Fitting a minibinder to alpha-galactosidase A

A tryptophan on a loop of alpha-galactosidase A offered its broad ring to several parts of an 84-residue minibinder at once. Elsewhere on the site, arginines and lysines mingled with acidic and hydrophobic side chains.

Target sequence: MSSTHNSNVELLAVLVDWDDEEEGEYRFLVDGKHVKYVTVDPGVIPKDFQTFGPILIPLLPPFPPGEWNEGHVSKDPVSRNPVFSSYSHSDLPGISNTWHRMRIDHLEFKELRRLRQNIYVVTHPLFDQALFIKLAQFPWKIPFFEAETTAYEWIVNQGVGPKFIAHLTEAGRVIGFVLEYIEGARSADVGDLVACQDSLAQLHSLGIKHGDINKYNFLIRDGKAVLVDFESAQKCSEKKELEAEYEQIGQSLSDPSRRGGGNYLEDH

Starting binder: MKKVRITPAFDPNGPAFELELIDENGKSESFVFYASDFEDVDPSPDSSLIVESIEGNKIILKQIRADGKYSYFIIVLNKEISSL

The predicted pose of the binder on its target:
């Protein structure tokens, strides 16, 4: 019983309150087919295990059958056992700017590596090379992915960023995108200044401000820099703003902090 | 009120952890810390990492290692997290 219930459930994403005073948010894959978004009251899952699927999933009540996609878990007021206190089918938001002709469902991919919770390197039968996907793990993140999807439209076929391959879907809704994977790339360092300057100048010549210049957003391959992470990108006709961004590159490449990737650390 | 998330990450520069601070509007700020930045981090995907406490600009992390033992780490930010 304990090890067998919810054995058809896989944890895809988690967002929890660090002090367990507000509900946790979970994205699950059920039966290898159905994504279900579940919120969980404070106190249901012990804090130590709120991000660890192998322990938290068996602690949840049995997932109800059927076509629901949003649910809530609370403690039953009488039994004090965890229960699904509600579950329903909601019309979840999606990215509306579907400018590219190709769409691929997230389940069509095989995972090679997970780079971040929402970023994967994958394979697909239609492509000889690995691909990169980036997605909104929760419905309320869609507006941020809307902006980045639109930025890829602005730079399409300009050689500034990775090639945009397709919109990424979940149950028909667009939740992110599929890009060319820049194999063999590394993050930029101070020796890459000229390559990074050339790439950013090209973006600026299109009237686009990147909005988040740091060394992790320049991928270096074969002596050239590919810009990534366009979530803050904006159309910009203000020459002074573009010049200020361009001048940030040198400092950003030599910055010992992990801005975009970290800050100063102390020993434990 | 902010939400804080720590997840394991696999990065071209080596094993890493992503710290993400997310405000009430969903705007996030993230930090990547490499296993090489700490003397005693378990990089295994079978480990888990949670926030133990936040004290001003210090975040104390607790790792439940793959072997079941605990490790503790301190991240010091260049700004306070007093709004949490």
């Amino acid at each position: 019983m304990s090890s067998t219930h919810n054995s058809n459930v896989e944890l895809l994403a988690v967002l929890v309150d660090w002090d367990d005073e507000e509900e946790g948010e979970y994205r699950f894959l059920v039966d290898g087919k159905h994504v279900k978004y579940v919120t969980v009251d404070p106190g249901v899952i012990p804090k130590d295990f709120q991000t660890f699927g192998p322990i938290l999933i068996p602690l949840l009540p049995p997932f109800p059958p059927g076509e629901w996609n949003e649910g809530h878990v609370s403690k039953d007021p009488v039994s004090r056992n965890p229960v699904f206190s509600s579950y329903s089918h909601s019309d979840l938001p999606g990215i509306s700017n579907t400018w590219h002709r190709m769409r691929i469902d997230h389940l069509e991919f095989k995972e090679l590596r997970r780079l971040r919770q929402n970023i994967y390197v994958v394979t697909h039968p239609l492509f000889d090379q690995a691909l990169f996907i980036k997605l909104a793990q929760f419905p309320w993140k869609i507006p941020f992915f809307e902006a980045e999807t639109t930025a890829y439209e602005w730079i399409v076929n300009q050689g500034v960023g990775p090639k945009f391959i397709a919109h990424l879907t979940e149950a028909g809704r667009v939740i992110g995108f599929v890009l060319e994977y820049i194999e063999g790339a590394r993050s930029a360092d101070v020796g890459d200044l000229v390559a990074c300057q050339d790439s950013l100048a090209q973006l600026h010549s299109l009237g686009i401000k990147h909005g988040d210049i740091n060394k992790y957003n320049f991928l270096i391959r074969d002596g050239k820099a590919v810009l990534v992470d366009f979530e803050s990108a904006q159309k910009c006709s203000e020459k002074k703003e573009l010049e200020a961004e361009y001048e940030q590159i040198g400092q950003s490449l030599s910055d010992p902090s992990r801005r975009g990737g970290g800050n100063y650390l102390e020993d434990h | 009120m902010k939400k804080v998330r720590i997840t394991p990450a696999f990065d071209p520069n080596g094993p890493a952890f992503e710290l993400e601070l997310i405000d009430e509007n969903g705007k996030s700020e993230s930090f990547v810390f490499y296993a090489s930045d700490f003397e005693d981090v378990d990089p295994s995907p079978d480990s888990s990492l949670i926030v133990e406490s936040i004290e001003g600009n210090k975040i104390i992390l607790k790792q439940i290692r793959a072997d079941g033992k605990y490790s503790y780490f301190i991240i010091v930010l260049n700004k306070e997290i007093s709004s949490l």

Every structure and outcome here was computed by a prediction model, and none was measured. Each step changed the best design so far, called the parent, and was compared with it.

Step 1. Changing the binder's glutamate 18 to isoleucine loosened its predicted hold on the target. In the parent, this residue on the second strand lay against the target's Arg116 and formed a salt bridge with it. Isoleucine cannot pair with a positive charge, which may explain why the variant had no reliable pose. The parent stayed.

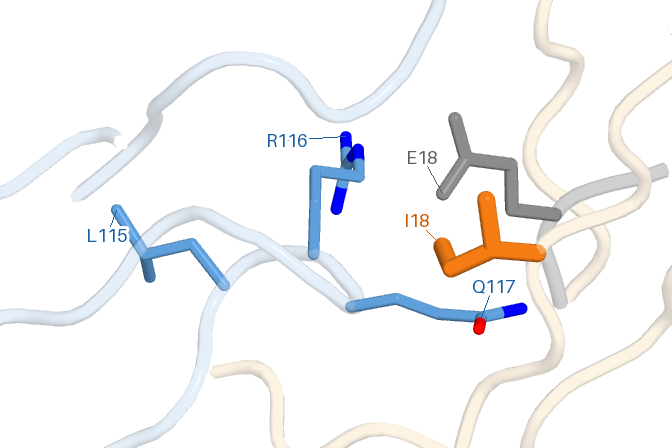
Binder glutamate 18 to isoleucine beside target Leu115, Arg116 and Gln117, with the old side chain in gray, the new one in orange and the target's residues in blue. These views use one predicted model apiece and draw its polar contacts as dashes; the text counts only contacts that most of the models share.

Step 2. With the binder's valine 51 changed to tyrosine, affinity was expected to fall. Valine, on the fourth strand, had rested on the target's Trp18 while its backbone hydrogen bonded to target Lys47. The much larger tyrosine may not have fitted there, though no trustworthy pose emerged to show it. The change was dropped.

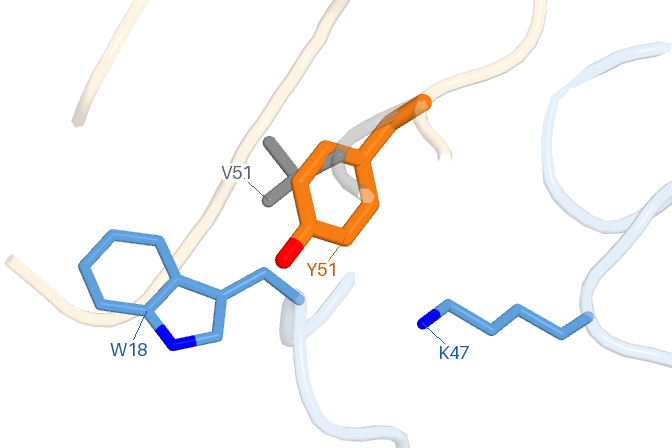
Binder valine 51 to tyrosine, with target Trp18 and Lys47.

Step 3. Next came the binder's glutamate 18 to arginine, and predicted affinity worsened. This put a positive charge where a negative one had paired with target Arg116, and the binder could not be placed with confidence. Repulsion was plausible, but neutral isoleucine had also fared worse, so losing the glutamate may have been enough. Glu18 remained.

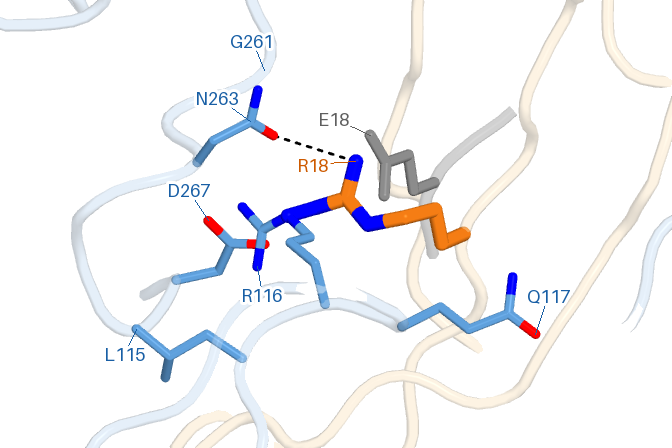
Binder glutamate 18 to arginine, with target residues including Arg116, Gln117 and Asp267.

Step 4. Changing the binder's glycine 26 to arginine gave a better modelled interface. Glycine, on the third strand, had only grazed the target's Trp140 and Phe144. Arginine lay against Trp140, a natural pairing of a long, flat-tipped cation with an aromatic ring. The pose also shifted, and target Gln117 gained a hydrogen bond from binder Thr7 and contact with binder Glu18, so the benefit may have been spread out. This design became the parent.

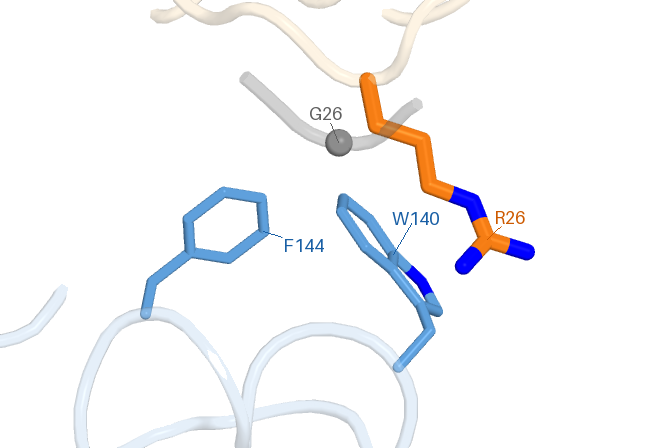
Binder glycine 26 to arginine, with target Trp140 and Phe144.

Step 5. Two binder changes together, aspartate 37 to threonine and valine 51 to asparagine, left the predicted hold far looser. Asp37, in a loop, had no consistent target contact in this parent, whereas Val51 still sat on target Trp18. Putting a polar amide against that ring was the likelier cause, but the changes were not separated and the pose was uncertain. Neither was kept.

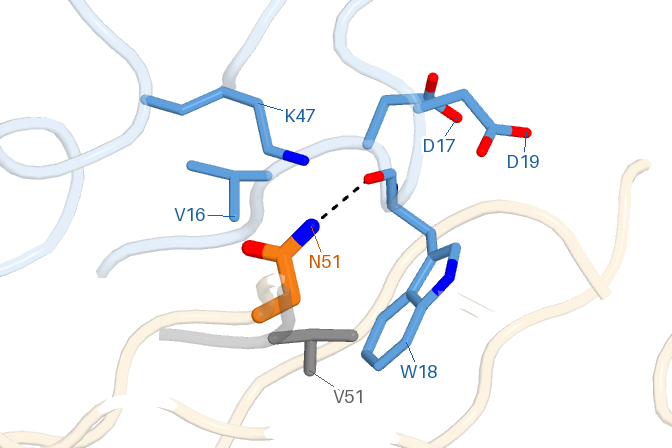
Binder valine 51 to asparagine, with target residues including Trp18 and Lys47.

Step 6. When the binder's isoleucine 6 became phenylalanine, expected affinity stayed about level. This first-strand residue went from brushing target Gln117 to brushing target Thr51, so the ring found little to lean on. The pose moved, and binder Glu18 stopped resting on Gln117. The parent was retained.

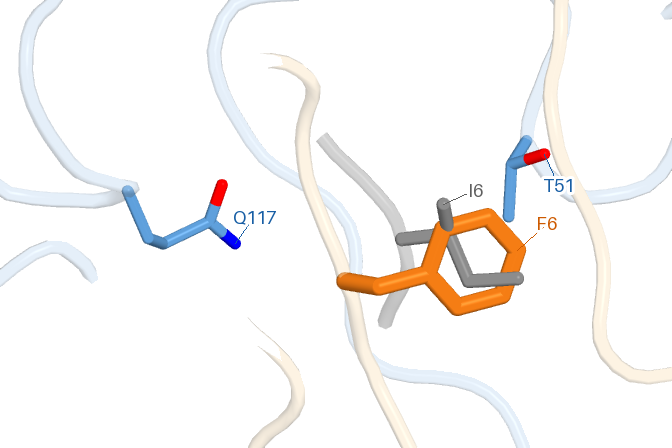
Binder isoleucine 6 to phenylalanine, with target Thr51 and Gln117.

Step 7. The binder's glutamate 18 was changed to leucine, and predicted affinity dropped sharply. In this parent, glutamate lay against target Arg116 and Gln117 and made hydrogen bonds with the latter, including one to its backbone. Leucine's side chain cannot hydrogen bond, and no dependable pose was found. Like isoleucine and arginine, it lacked the carboxylate that this spot seemed to favor, and it was discarded.

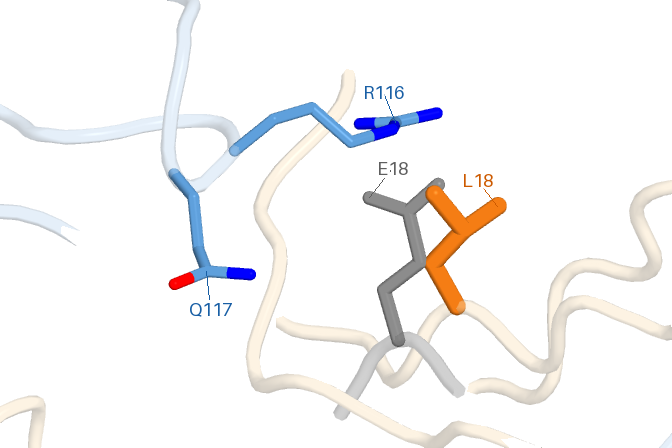
Binder glutamate 18 to leucine, with target Arg116 and Gln117.

Step 8. Changing the binder's threonine 7 to tyrosine produced a modelled interface about equal to the parent's. Threonine, on the first strand, had touched target Arg114 and Gln117 and hydrogen bonded to Gln117. Tyrosine kept only the packing against Gln117, suggesting that the bond was dispensable or that the ring made up for it. Thr7 stayed.

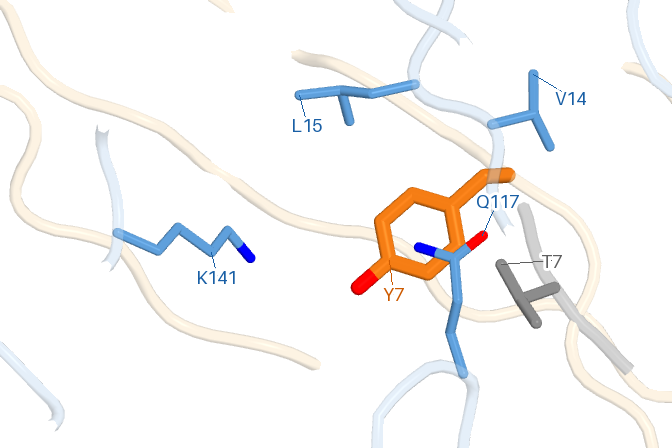
Binder threonine 7 to tyrosine near target Leu15, Gln117 and Lys141, with the old binder laid onto the new pose.

Step 9. Changing the binder's glutamate 20 to aspartate along with its lysine 62 to glutamine greatly weakened the predicted grip. Glu20, on the second strand, had formed a salt bridge with target Lys141, and Lys62, on the fifth, had formed one with target Asp48. Aspartate keeps the charge but shortens the reach, while glutamine removes the charge. Either could have been responsible, and the variant had no credible pose. Both were set aside.

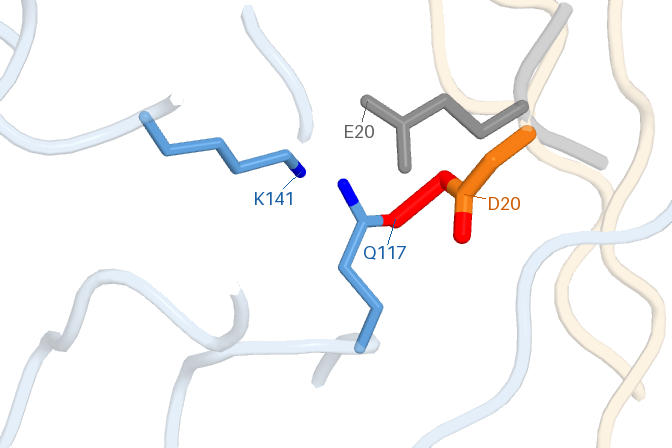
Binder glutamate 20 to aspartate, with target Gln117 and Lys141.

Step 10. With the binder's methionine 1 changed to glycine, affinity was expected to rise. Methionine had scarcely touched target Trp18, and glycine only skimmed Asp17, Trp18, Asp19 and Glu22. However, binder Lys2 gained a backbone-to-backbone hydrogen bond with Trp18, and binder Lys3 settled against Asp17. A smaller, more flexible terminus may have let these neighbors approach. Farther away, binder Tyr34 met target Arg258. The change was carried forward.

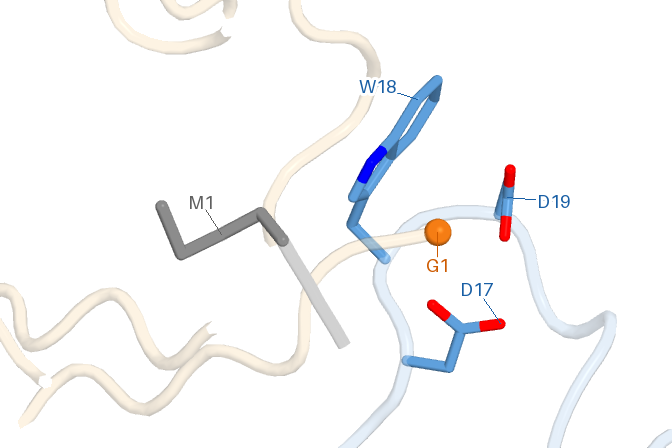
Binder methionine 1 to glycine beside target Asp17, Trp18 and Asp19, with the old binder laid onto the new pose.

Step 11. The binder's arginine 5 became alanine and its phenylalanine 10 became glutamate, and predicted affinity improved. Arg5, on the first strand, had hydrogen bonded to target Gln117 and Gln137 but sat near the positive Lys141. Alanine kept only a contact with target Leu15. In the following loop, glutamate stayed against target Arg113, without phenylalanine's contact with Leu115 or its backbone bond to Arg114. Binder Thr7 and Glu18 also lost bonds to Gln117, while binder Ile74 reached target Asp267. A better charge match to this basic patch may have outweighed the losses, though neither change could be credited alone. Both were kept.

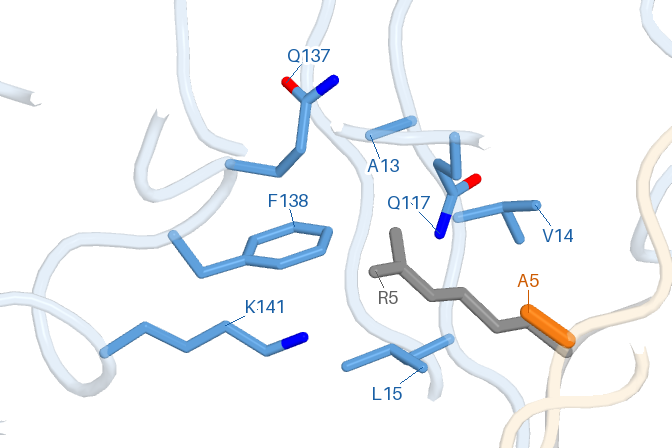
Binder arginine 5 to alanine, with target residues including Leu15, Gln117, Gln137 and Lys141.

Step 12. Changing the binder's valine 4 to lysine made the modelled interface much worse. Both residues, on the first strand, paired backbones with target Val16 and lay on target Trp18. The pose shifted, however, and binder Lys3, Arg26 and Ile50 lost contacts with target Val16, Glu25 and Lys47, respectively. A compact, strand-favoring hydrophobic residue probably seated this edge better than a long charged one. Val4 remained.

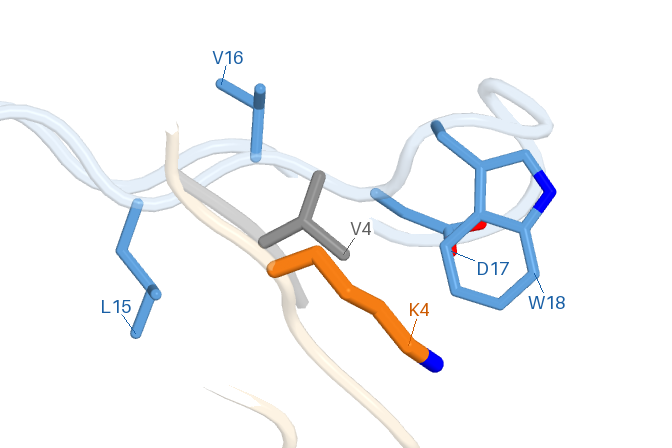
Binder valine 4 to lysine, with target Leu15, Val16, Asp17 and Trp18.

Step 13. Changing the binder's valine 32 to isoleucine tightened the predicted hold. This third-strand residue stayed on target Arg116 but lost its packing and backbone bond with Arg259. Elsewhere, binder Lys27 met target Phe144, while binder Thr7 and Ile74 let go of Gln117 and Asp267. These contacts did not readily explain the gain. The design became the parent.

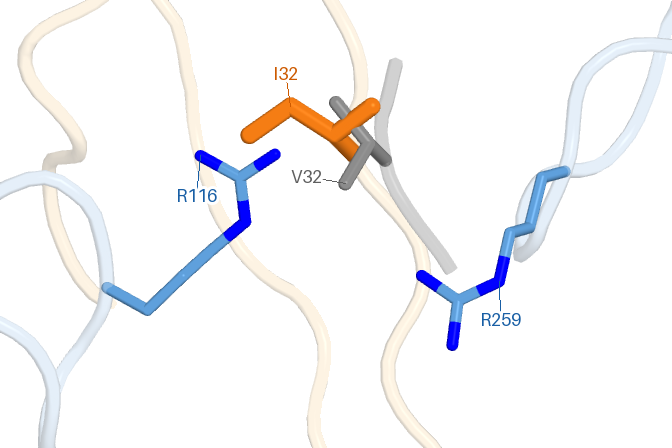
Binder valine 32 to isoleucine, with target Arg116 and Arg259.

Step 14. When the binder's serine 48 became tyrosine, expected affinity increased. Serine, on the fourth strand, had hydrogen bonded to the backbone of target Asp48 and touched target Phe52. Tyrosine did both and also reached target Ile55, so its ring probably covered more of this hydrophobic patch. Binder Thr7 regained target Gln117 and binder Ile74 met target His268, while contacts with target Phe144, Lys141 and Asp48 from other binder residues lapsed. The change was kept.

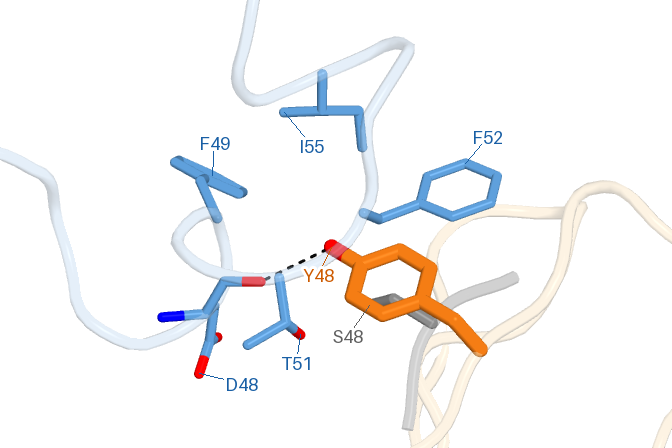
Binder serine 48 to tyrosine, with target residues including Asp48, Phe52 and Ile55.

The design from step 14 was the best overall, with a confidently modelled interface and far better predicted binding than the start. It carried Gly1, Ala5, Glu10, Arg26, Ile32 and Tyr48.

Final binder: GKKVAITPAEDPNGPAFELELIDENRKSESFIFYASDFEDVDPSPDSYLIVESIEGNKIILKQIRADGKYSYFIIVLNKEISSL

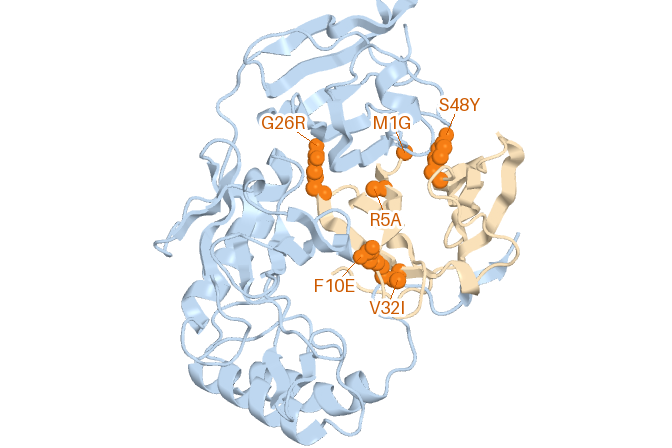
The whole final complex, with the target in pale blue, the binder in pale orange and side chains that differ from the start as orange spheres.

For this target, the predictions favored compact hydrophobic residues at binder positions 4 and 51 against target Trp18, with a small first residue beside the backbone pairing along target Val16 to Trp18. They also favored larger side chains where there was surface to cover: binder Arg26 on target Trp140, binder Tyr48 on target Phe52 and Ile55, and binder Ile32 on target Arg116.

Around the target's Arg113, Arg116 and Lys141, they leaned toward acidic binder residues, most clearly Glu18. Binder Glu20 and Lys62, with their salt bridges to target Lys141 and Asp48, were supported only as a pair, as were binder Ala5 and Glu10. The changes to avoid, by these predictions, were a hydrophobic or positive residue at binder position 18, lysine at 4, and tyrosine or possibly asparagine at 51. Aromatic rings at binder positions 6 and 7 brought no predicted benefit.